# Mutating a helical minibinder against a STAS domain

The binder covered a mostly helical surface of a STAS domain-containing protein from Acidobacteriota. Leucines and aromatic side chains lay there among polar and charged groups, and neighbouring loops added a valine, a phenylalanine and an aspartate.

Target sequence: MAKKPAASTQALSLEGDLDVFSIHLQWEKAQTLLTTLNGSAEVDLSAVGDLDLSGLQLLCALDRDLRSRGIAFKVVGAKPEWKTRFAPLGTAHLFEGGGA

Starting binder, 79 residues long: SLSEEEQEFGHIALANPRLYEILLENGRTPEAREVIVDMLLDKLEGRPRAQEFLKKKMKENPEFYEAYKAVVERRRREQ

Modelled complex:
């Protein structure tokens, strides 16, 4: 079957801080992932310096919206300490990437 | 009216409706609400105008204001 191109991953790389001070700009950029029509969406945090609660909420909002539309959402390049830091909020699954 | 600093902080999870919904989702228990408040206060350390805005927003939601008071009291005892 030669129809595989429609199932590709749409990716977005964020940079700088993903935090309360920058979230208004980062949220605008991140909404491009919400235009994903099928397949999966991915956000790369490898160039992100700091991630706080506001950044976590951005990731949760993307996850909820995309999953509600049947689109898998993956976070890649996250720092390992972020998973532990936010575990008390029940969000460790965002940082597992589904494939460790 | 809000200052430039307050306007920028107005886009934080407390003022943005979509992110605020997520905040409420993550803050379903008293314990989670205290963790949320604690993280916000850590991030706003040294920013008294932003801290005043946070307090104002917390007062608008009774459950989060209870958590805010608890975190402030706990920090006072631990300092």
């Amino acid at each position: 079957m030669a129809k595989k191109p429609a199932a590709s991953t749409q990716a977005l790389s964020l940079e700088g801080d993903l935090d309360v001070f920058s979230i208004h700009l980062q949220w605008e950029k991140a909404q491009t992932l919400l235009t994903t029509l099928n397949g999966s969406a991915e956000v790369d945090l490898s160039a992100v310096g700091d991630l706080d609660l506001s950044g976590l909420q951005l990731l949760c909002a993307l996850d909820r919206d995309l999953r509600s539309r049947g689109i898998a959402f993956k976070v890649v390049g996250a720092k390992p300490e972020w998973k532990t830091r936010f575990a008390p909020l029940g969000t460790a699954h965002l940082f597992e990437g589904g494939g460790a | 009216s809000l200052s430039e600093e307050e306007q920028e902080f107005g886009h934080i999870a407390l003022a943005n409706p979509r992110l605020y919904e997520i905040l409420l989702e993550n803050g379903r228990t008293p314990e989670a609400r205290e963790v949320i408040v604690d993280m916000l206060l850590d991030k706003l350390e040294g920013r008294p105008r932003a801290q005043e805005f946070l307090k104002k927003k917390m007062k608008e939601n009774p459950e989060f204001y209870e958590a805010y008071k608890a975190v402030v009291e706990r920090r006072r005892r631990e300092q």

Every structure and every effect on binding described here was computed, not measured. Each trial made one mutation in the binder and was compared with the baseline, the best design up to that point.

## Trial 1. Lys43Gln

Lys43Gln, in the binder's third helix, was superior to the starting design by the score. The lysine had rested against target Asp19, Val20, Phe21 and Asp52, forming salt bridges with Asp19 and Asp50. Glutamine gave up those bridges, stayed against Asp52 and hydrogen-bonded to the backbone of target Leu53. A neutral side chain may fit this spot better despite the acids nearby, since partly burying a charge is costly. The mutation entered the baseline.

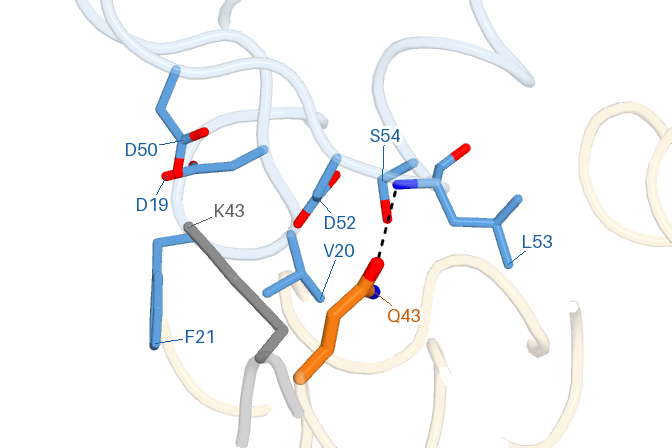
Lys43Gln beside target Asp19, Asp50, Asp52 and Leu53, with the old side chain gray, the new one orange and target residues blue. These views use one predicted model apiece and draw its polar contacts as dashes; the text counts only contacts that most of the models share.

## Trial 2. Glu21Arg

By the score, Glu21Arg in the second helix was inferior, and it was dropped. The glutamate had only grazed target Arg64, whereas arginine placed a second positive charge near it. Repulsion was the likely cause.

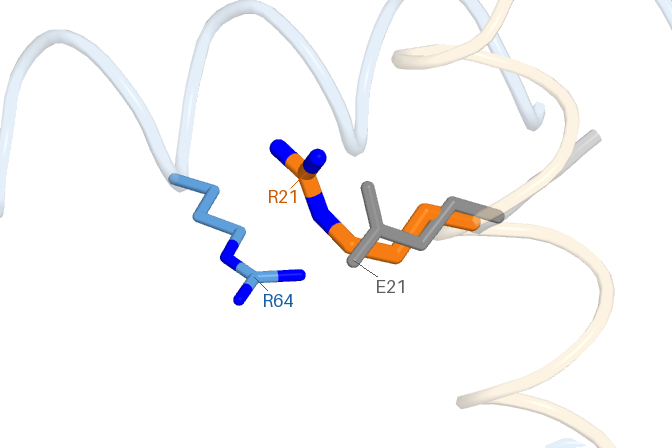
Glu21Arg next to target Arg64.

## Trial 3. Leu19Gln

Leu19Gln, also in the second helix, proved far inferior by the score. Leucine had lain against target Gln57 and hydrogen-bonded to it through the binder's backbone. The variant could not be placed reliably on the target, so its contacts were uncertain. A polar amide may have been a poor substitute for the hydrophobic side chain, and leucine stayed.

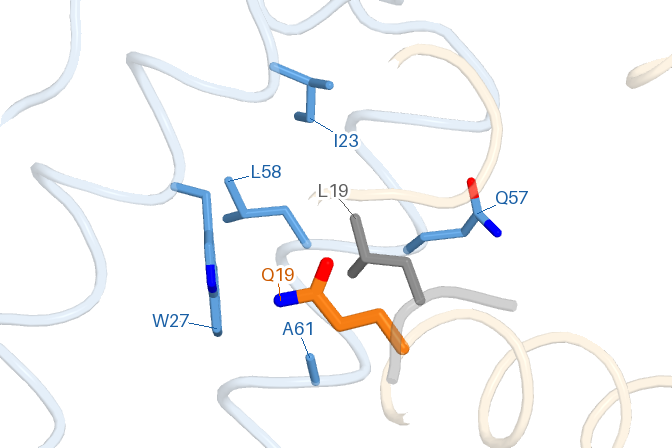
Leu19Gln among target Ile23, Trp27, Gln57, Leu58 and Ala61.

## Trial 4. Ile12Tyr

In the first helix, Ile12Tyr was far superior by the score. Isoleucine had scarcely reached target Val20, but tyrosine lay against target Ile23, His24 and Trp27. Binder Ala13 also gained a backbone hydrogen bond to target Gln57. The long aromatic side chain probably covered a helical patch beyond the reach of isoleucine. Tyr12 was carried forward.

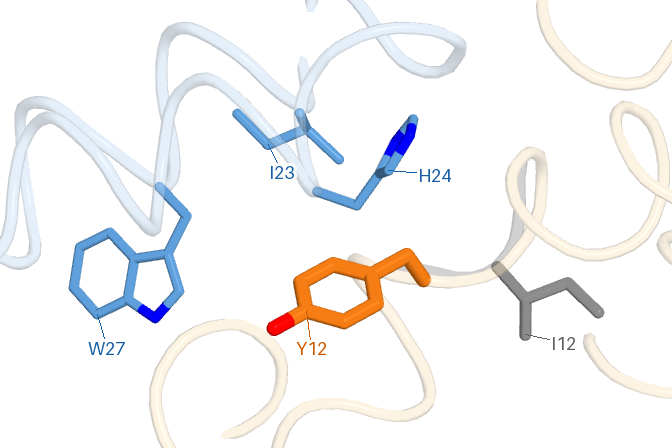
Ile12Tyr with target Ile23, His24 and Trp27.

## Trial 5. Asn26Leu

Asn26Leu, in the second helix, gave a design that was superior by the score. Asparagine's hydrogen bond to target Arg64 gave way to faint contacts with target Leu56, Cys60, Leu89 and Thr91, while binder Gln43 settled against target Leu53. A nonpolar side chain plausibly suited this largely hydrophobic neighbourhood, even without tight packing. Leu26 joined Tyr12 and Gln43 in the baseline.

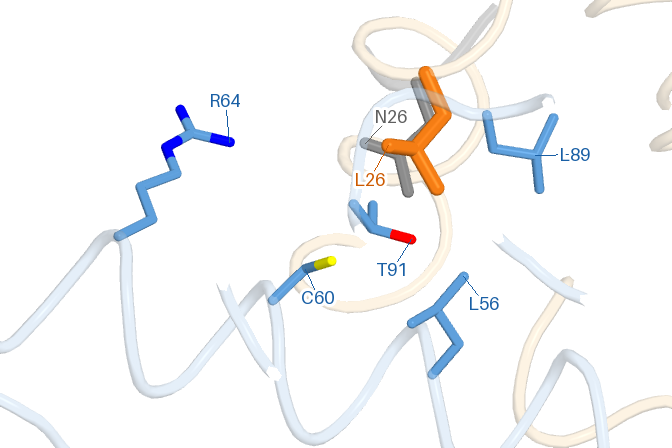
Asn26Leu near target Leu56, Cys60, Arg64, Leu89 and Thr91.

## Trial 6. Leu19His

The Leu19His variant was far inferior by the score and was discarded. Leucine had been nestled against target Trp27 and Gln57. Histidine kept Trp27 and the backbone hydrogen bond to Gln57, but shifted its packing from Gln57 to Leu58. Binder Arg18 and Leu26 gained contacts with target Ala61 and Leu89, respectively, and binder Gln43 left target Val20. As with glutamine, polarity seemed unwelcome at position 19.

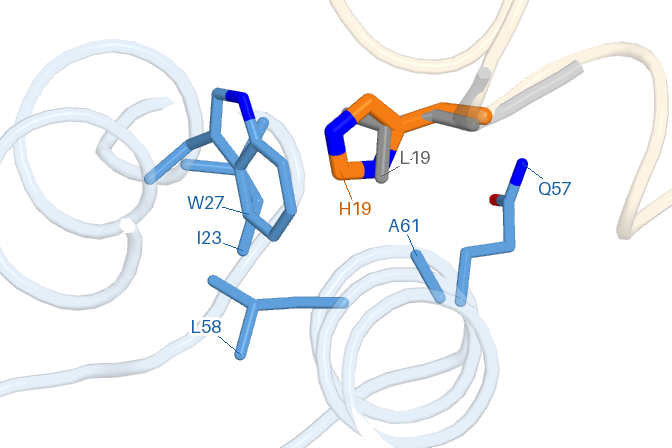
Leu19His with target Trp27, Gln57 and Leu58.

## Trial 7. Ile22Ser

Ile22Ser, in the second helix, was about level with the baseline by the score. Isoleucine had covered target Gln57, Cys60 and Ala61. Serine still touched Gln57 and hydrogen-bonded to Arg64 and to the backbones of Gln57 and Ala61. Nearby, binder Arg18 gained a backbone hydrogen bond to target Arg64, binder Leu26 met target Leu56, and binder Leu19 moved its packing from target Gln57 to Leu58. The new bonds may have just offset the lost hydrophobic surface, and Ile22 was retained.

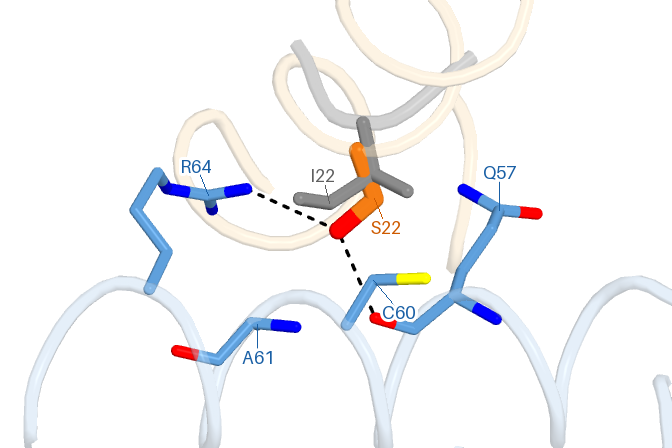
Ile22Ser facing target Gln57, Cys60, Ala61 and Arg64.

## Trial 8. Ala13Asn

The score was essentially unchanged by Ala13Asn in the first helix. Alanine had touched target Ser54 and made a backbone hydrogen bond to Gln57. Asparagine kept both contacts, added hydrogen bonds to both residues and leaned on Gln57, while binder Gln43 lost its packing against target Leu53. The added bonds perhaps only repaid the cost of stripping water from the amide. The baseline kept alanine.

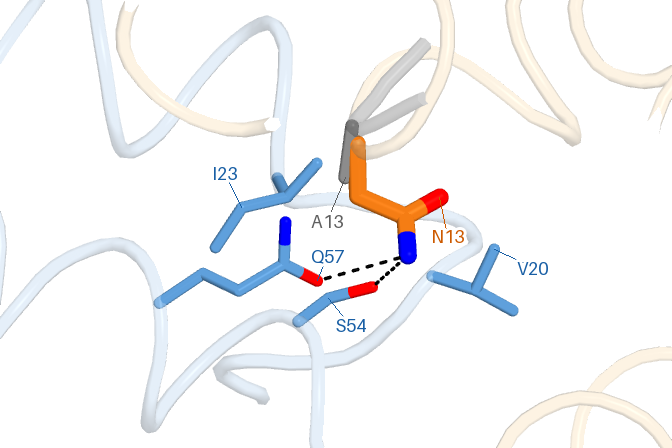
Ala13Asn beside target Ser54 and Gln57.

## Trial 9. Arg47Asn

Arg47Asn, in the loop after the third helix, was comparable by the score and was not adopted. Arginine had rested on target Phe21, whereas asparagine found no lasting partner. Binder Gln43 traded its packing and hydrogen bond with target Leu53 for a hydrogen bond to Asp52. The loop's contact with Phe21 therefore appeared dispensable.

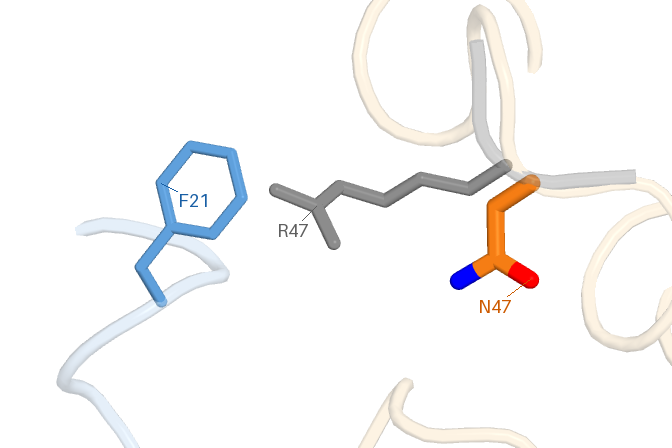
Arg47Asn near target Phe21.

## Trial 10. Leu26Ile

Leu26Ile was neither clearly superior nor inferior by the score. Leucine had brushed target Leu56, Cys60, Leu89 and Thr91, and isoleucine made firmer contact with Leu89. Hydrophobic character seemed to matter more here than where the side chain branched. Leucine remained.

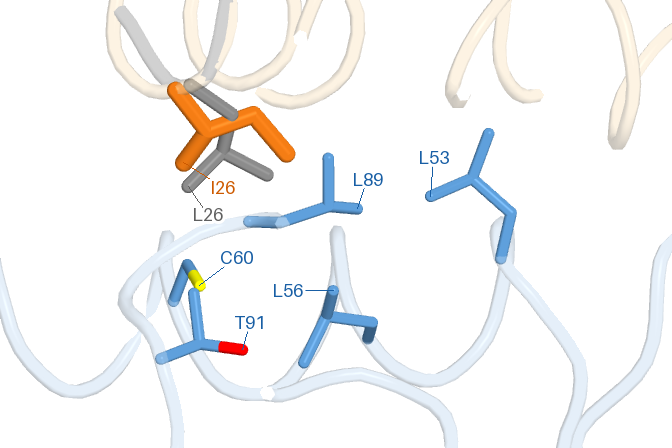
Leu26Ile among target Leu56, Cys60, Leu89 and Thr91.

## Trial 11. Val35Tyr

In the third helix, Val35Tyr was on a par with the baseline by the score. Valine had touched target Leu89; tyrosine added Pro88 and a hydrogen bond to the backbone of Arg85. Binder Gln43 gained a hydrogen bond to target Asp52 but stopped packing against Leu53. The wider coverage brought no evident benefit, so valine stayed.

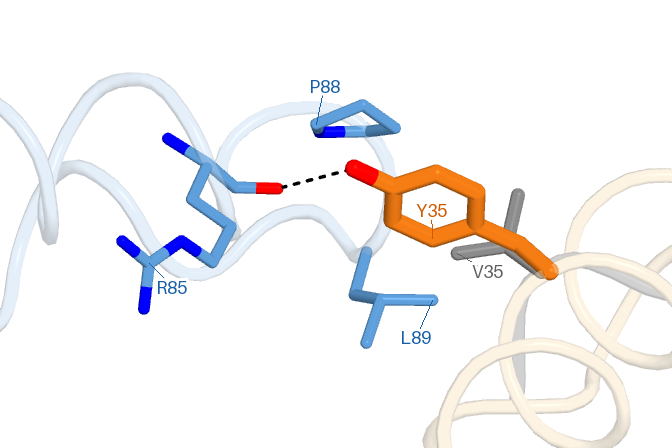
Val35Tyr with target Arg85, Pro88 and Leu89.

## Trial 12. Gln43Met

Gln43Met came out roughly equal by the score and was not carried forward. Like glutamine, methionine lay against target Val20, Asp52 and Leu53, but it lacked the hydrogen bond to the Leu53 backbone. Elsewhere, binder Arg18 came near the like charge of target Arg64. The result suggested that a neutral, flexible side chain mattered more at position 43 than the hydrogen bond did.

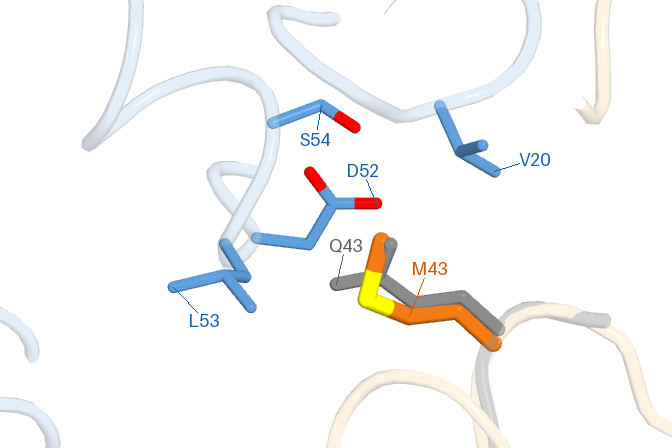
Gln43Met beside target Val20, Asp52 and Leu53.

## Trial 13. Gln43Tyr

At the same position, Gln43Tyr was inferior by the score. Tyrosine reproduced glutamine's packing against target Val20, Asp52 and Leu53, along with the bond to the Leu53 backbone, so the contacts did not explain the decline. A rigid ring may have fitted less easily than slender glutamine or methionine. Gln43 was kept.

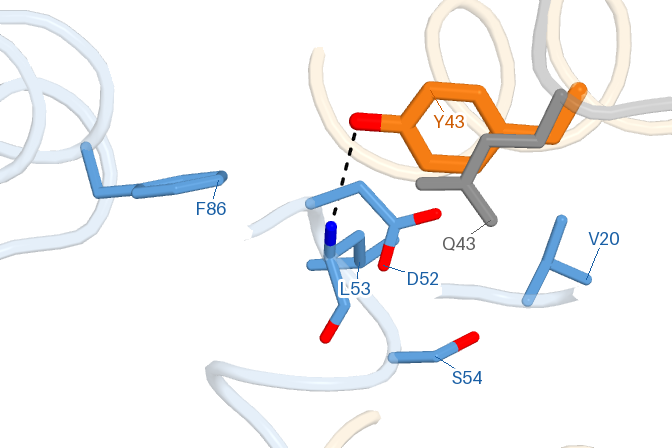
Gln43Tyr with target Val20, Asp52, Leu53 and Phe86.

## Trial 14. Ile36His

Ile36His, in the third helix, left the design far inferior by the score. Isoleucine had sat against target Leu89, and histidine touched both Leu89 and Leu53. Binder Leu23, however, lost target Leu53 and Gln57. Binder Gln43 exchanged contact with target Val20 for a hydrogen bond to Asp52, and binder Val35 reached target Pro88. A polar ring between two leucines probably disturbed the surrounding packing, and the mutation was rejected.

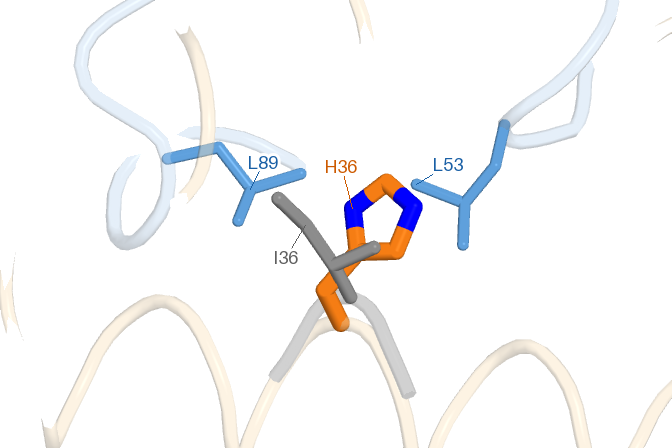
Ile36His next to target Leu53 and Leu89.

## Trial 15. Tyr12Gln

By the score, Tyr12Gln was inferior to the baseline. Where tyrosine had spanned target Ile23, His24 and Trp27, glutamine held only His24, and binder Gln43 lost target Val20. Together with the isoleucine comparison, this pointed to broad coverage of the patch as the value of Tyr12, which stayed.

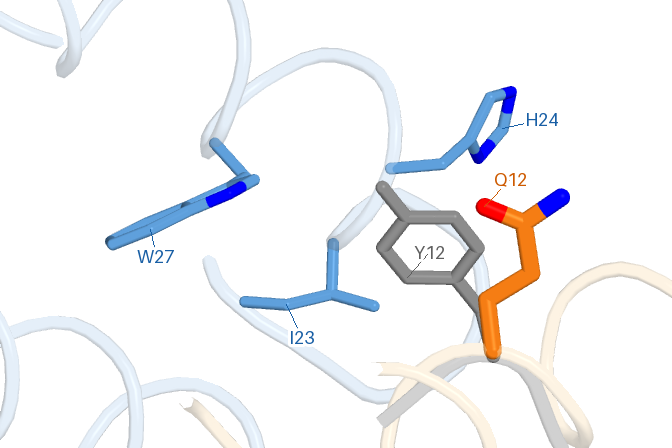
Tyr12Gln facing target Ile23, His24 and Trp27.

## Trial 16. Leu19Trp

Leu19Trp was far inferior by the score and was set aside. Tryptophan preserved leucine's contacts with target Trp27 and Gln57, including the backbone hydrogen bond, and added Ile23, Leu58 and Ala61. Yet binder Arg18, Ile22 and Gln43 lost their packing against target Trp27, Gln57 and Leu53, respectively. The bulky ring may have propped the surfaces apart, implying that position 19 was limited by size as well as polarity.

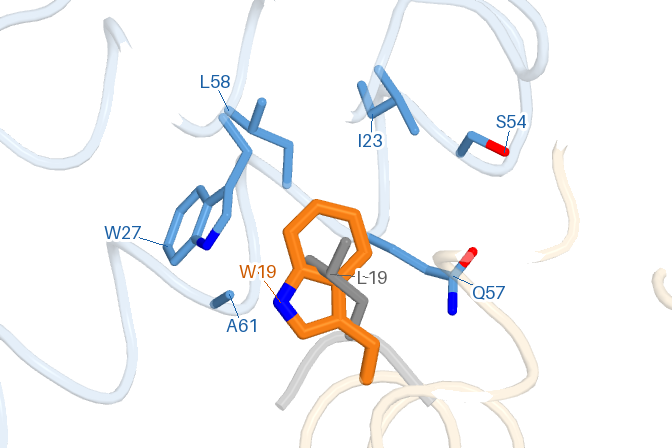
Leu19Trp among target Ile23, Trp27, Gln57, Leu58 and Ala61.

## Trial 17. Glu25Asp

Glu25Asp, in the second helix, was about equivalent by the score. Both acids lay against target Arg64 and formed a salt bridge with it, so the pairing apparently tolerated a shorter side chain. Glutamate was retained.

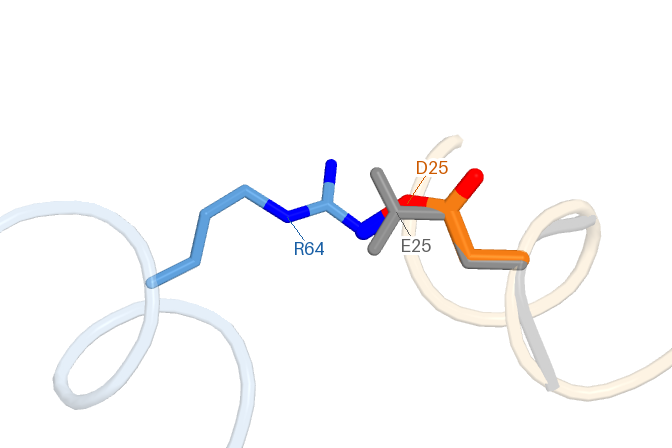
Glu25Asp beside target Arg64.

## The best design

The top-ranked variant combined Ile12Tyr, Asn26Leu and Lys43Gln. It was far superior to the starting design by the score, and its interface was predicted with confidence.

Final sequence: SLSEEEQEFGHYALANPRLYEILLELGRTPEAREVIVDMLLDQLEGRPRAQEFLKKKMKENPEFYEAYKAVVERRRREQ

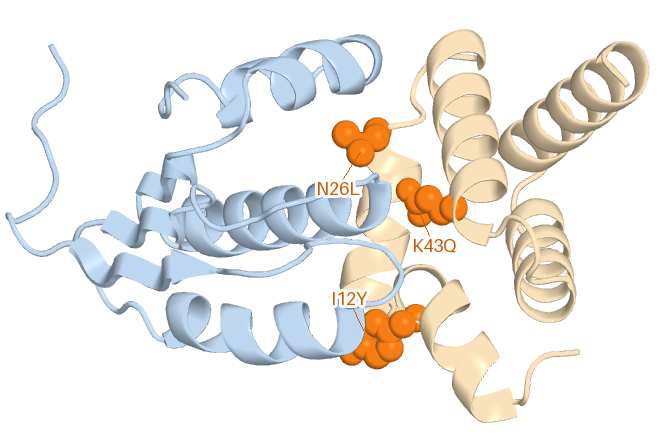
The whole final complex, with the target pale blue, the binder pale orange and the side chains from Ile12Tyr, Asn26Leu and Lys43Gln as orange spheres.

## What this target wants from a binder

The predictions favored a hydrophobic centre of well-fitted side chains. Binder Tyr12 covered target Ile23, His24 and Trp27, binder Leu19 met target Trp27 and Gln57, and binder Ile36 rested on target Leu89. Binder Leu23, Met39 and Leu40 gathered around target Leu53, although they were never varied. Position 26 did best with leucine or isoleucine, and position 43 with neutral, flexible glutamine or methionine. Acids at binder positions 21 and 25 complemented target Arg64, while positions 13, 22, 35 and 47 each tolerated the one substitution tried.

The predictions disfavored polar or oversized residues at binder position 19, histidine at 36, isoleucine or glutamine at 12, lysine or tyrosine at 43, and arginine at 21. Added contacts alone did not reliably improve predicted binding: the favored side chains matched their patch in size and polarity and left their neighbours' packing intact.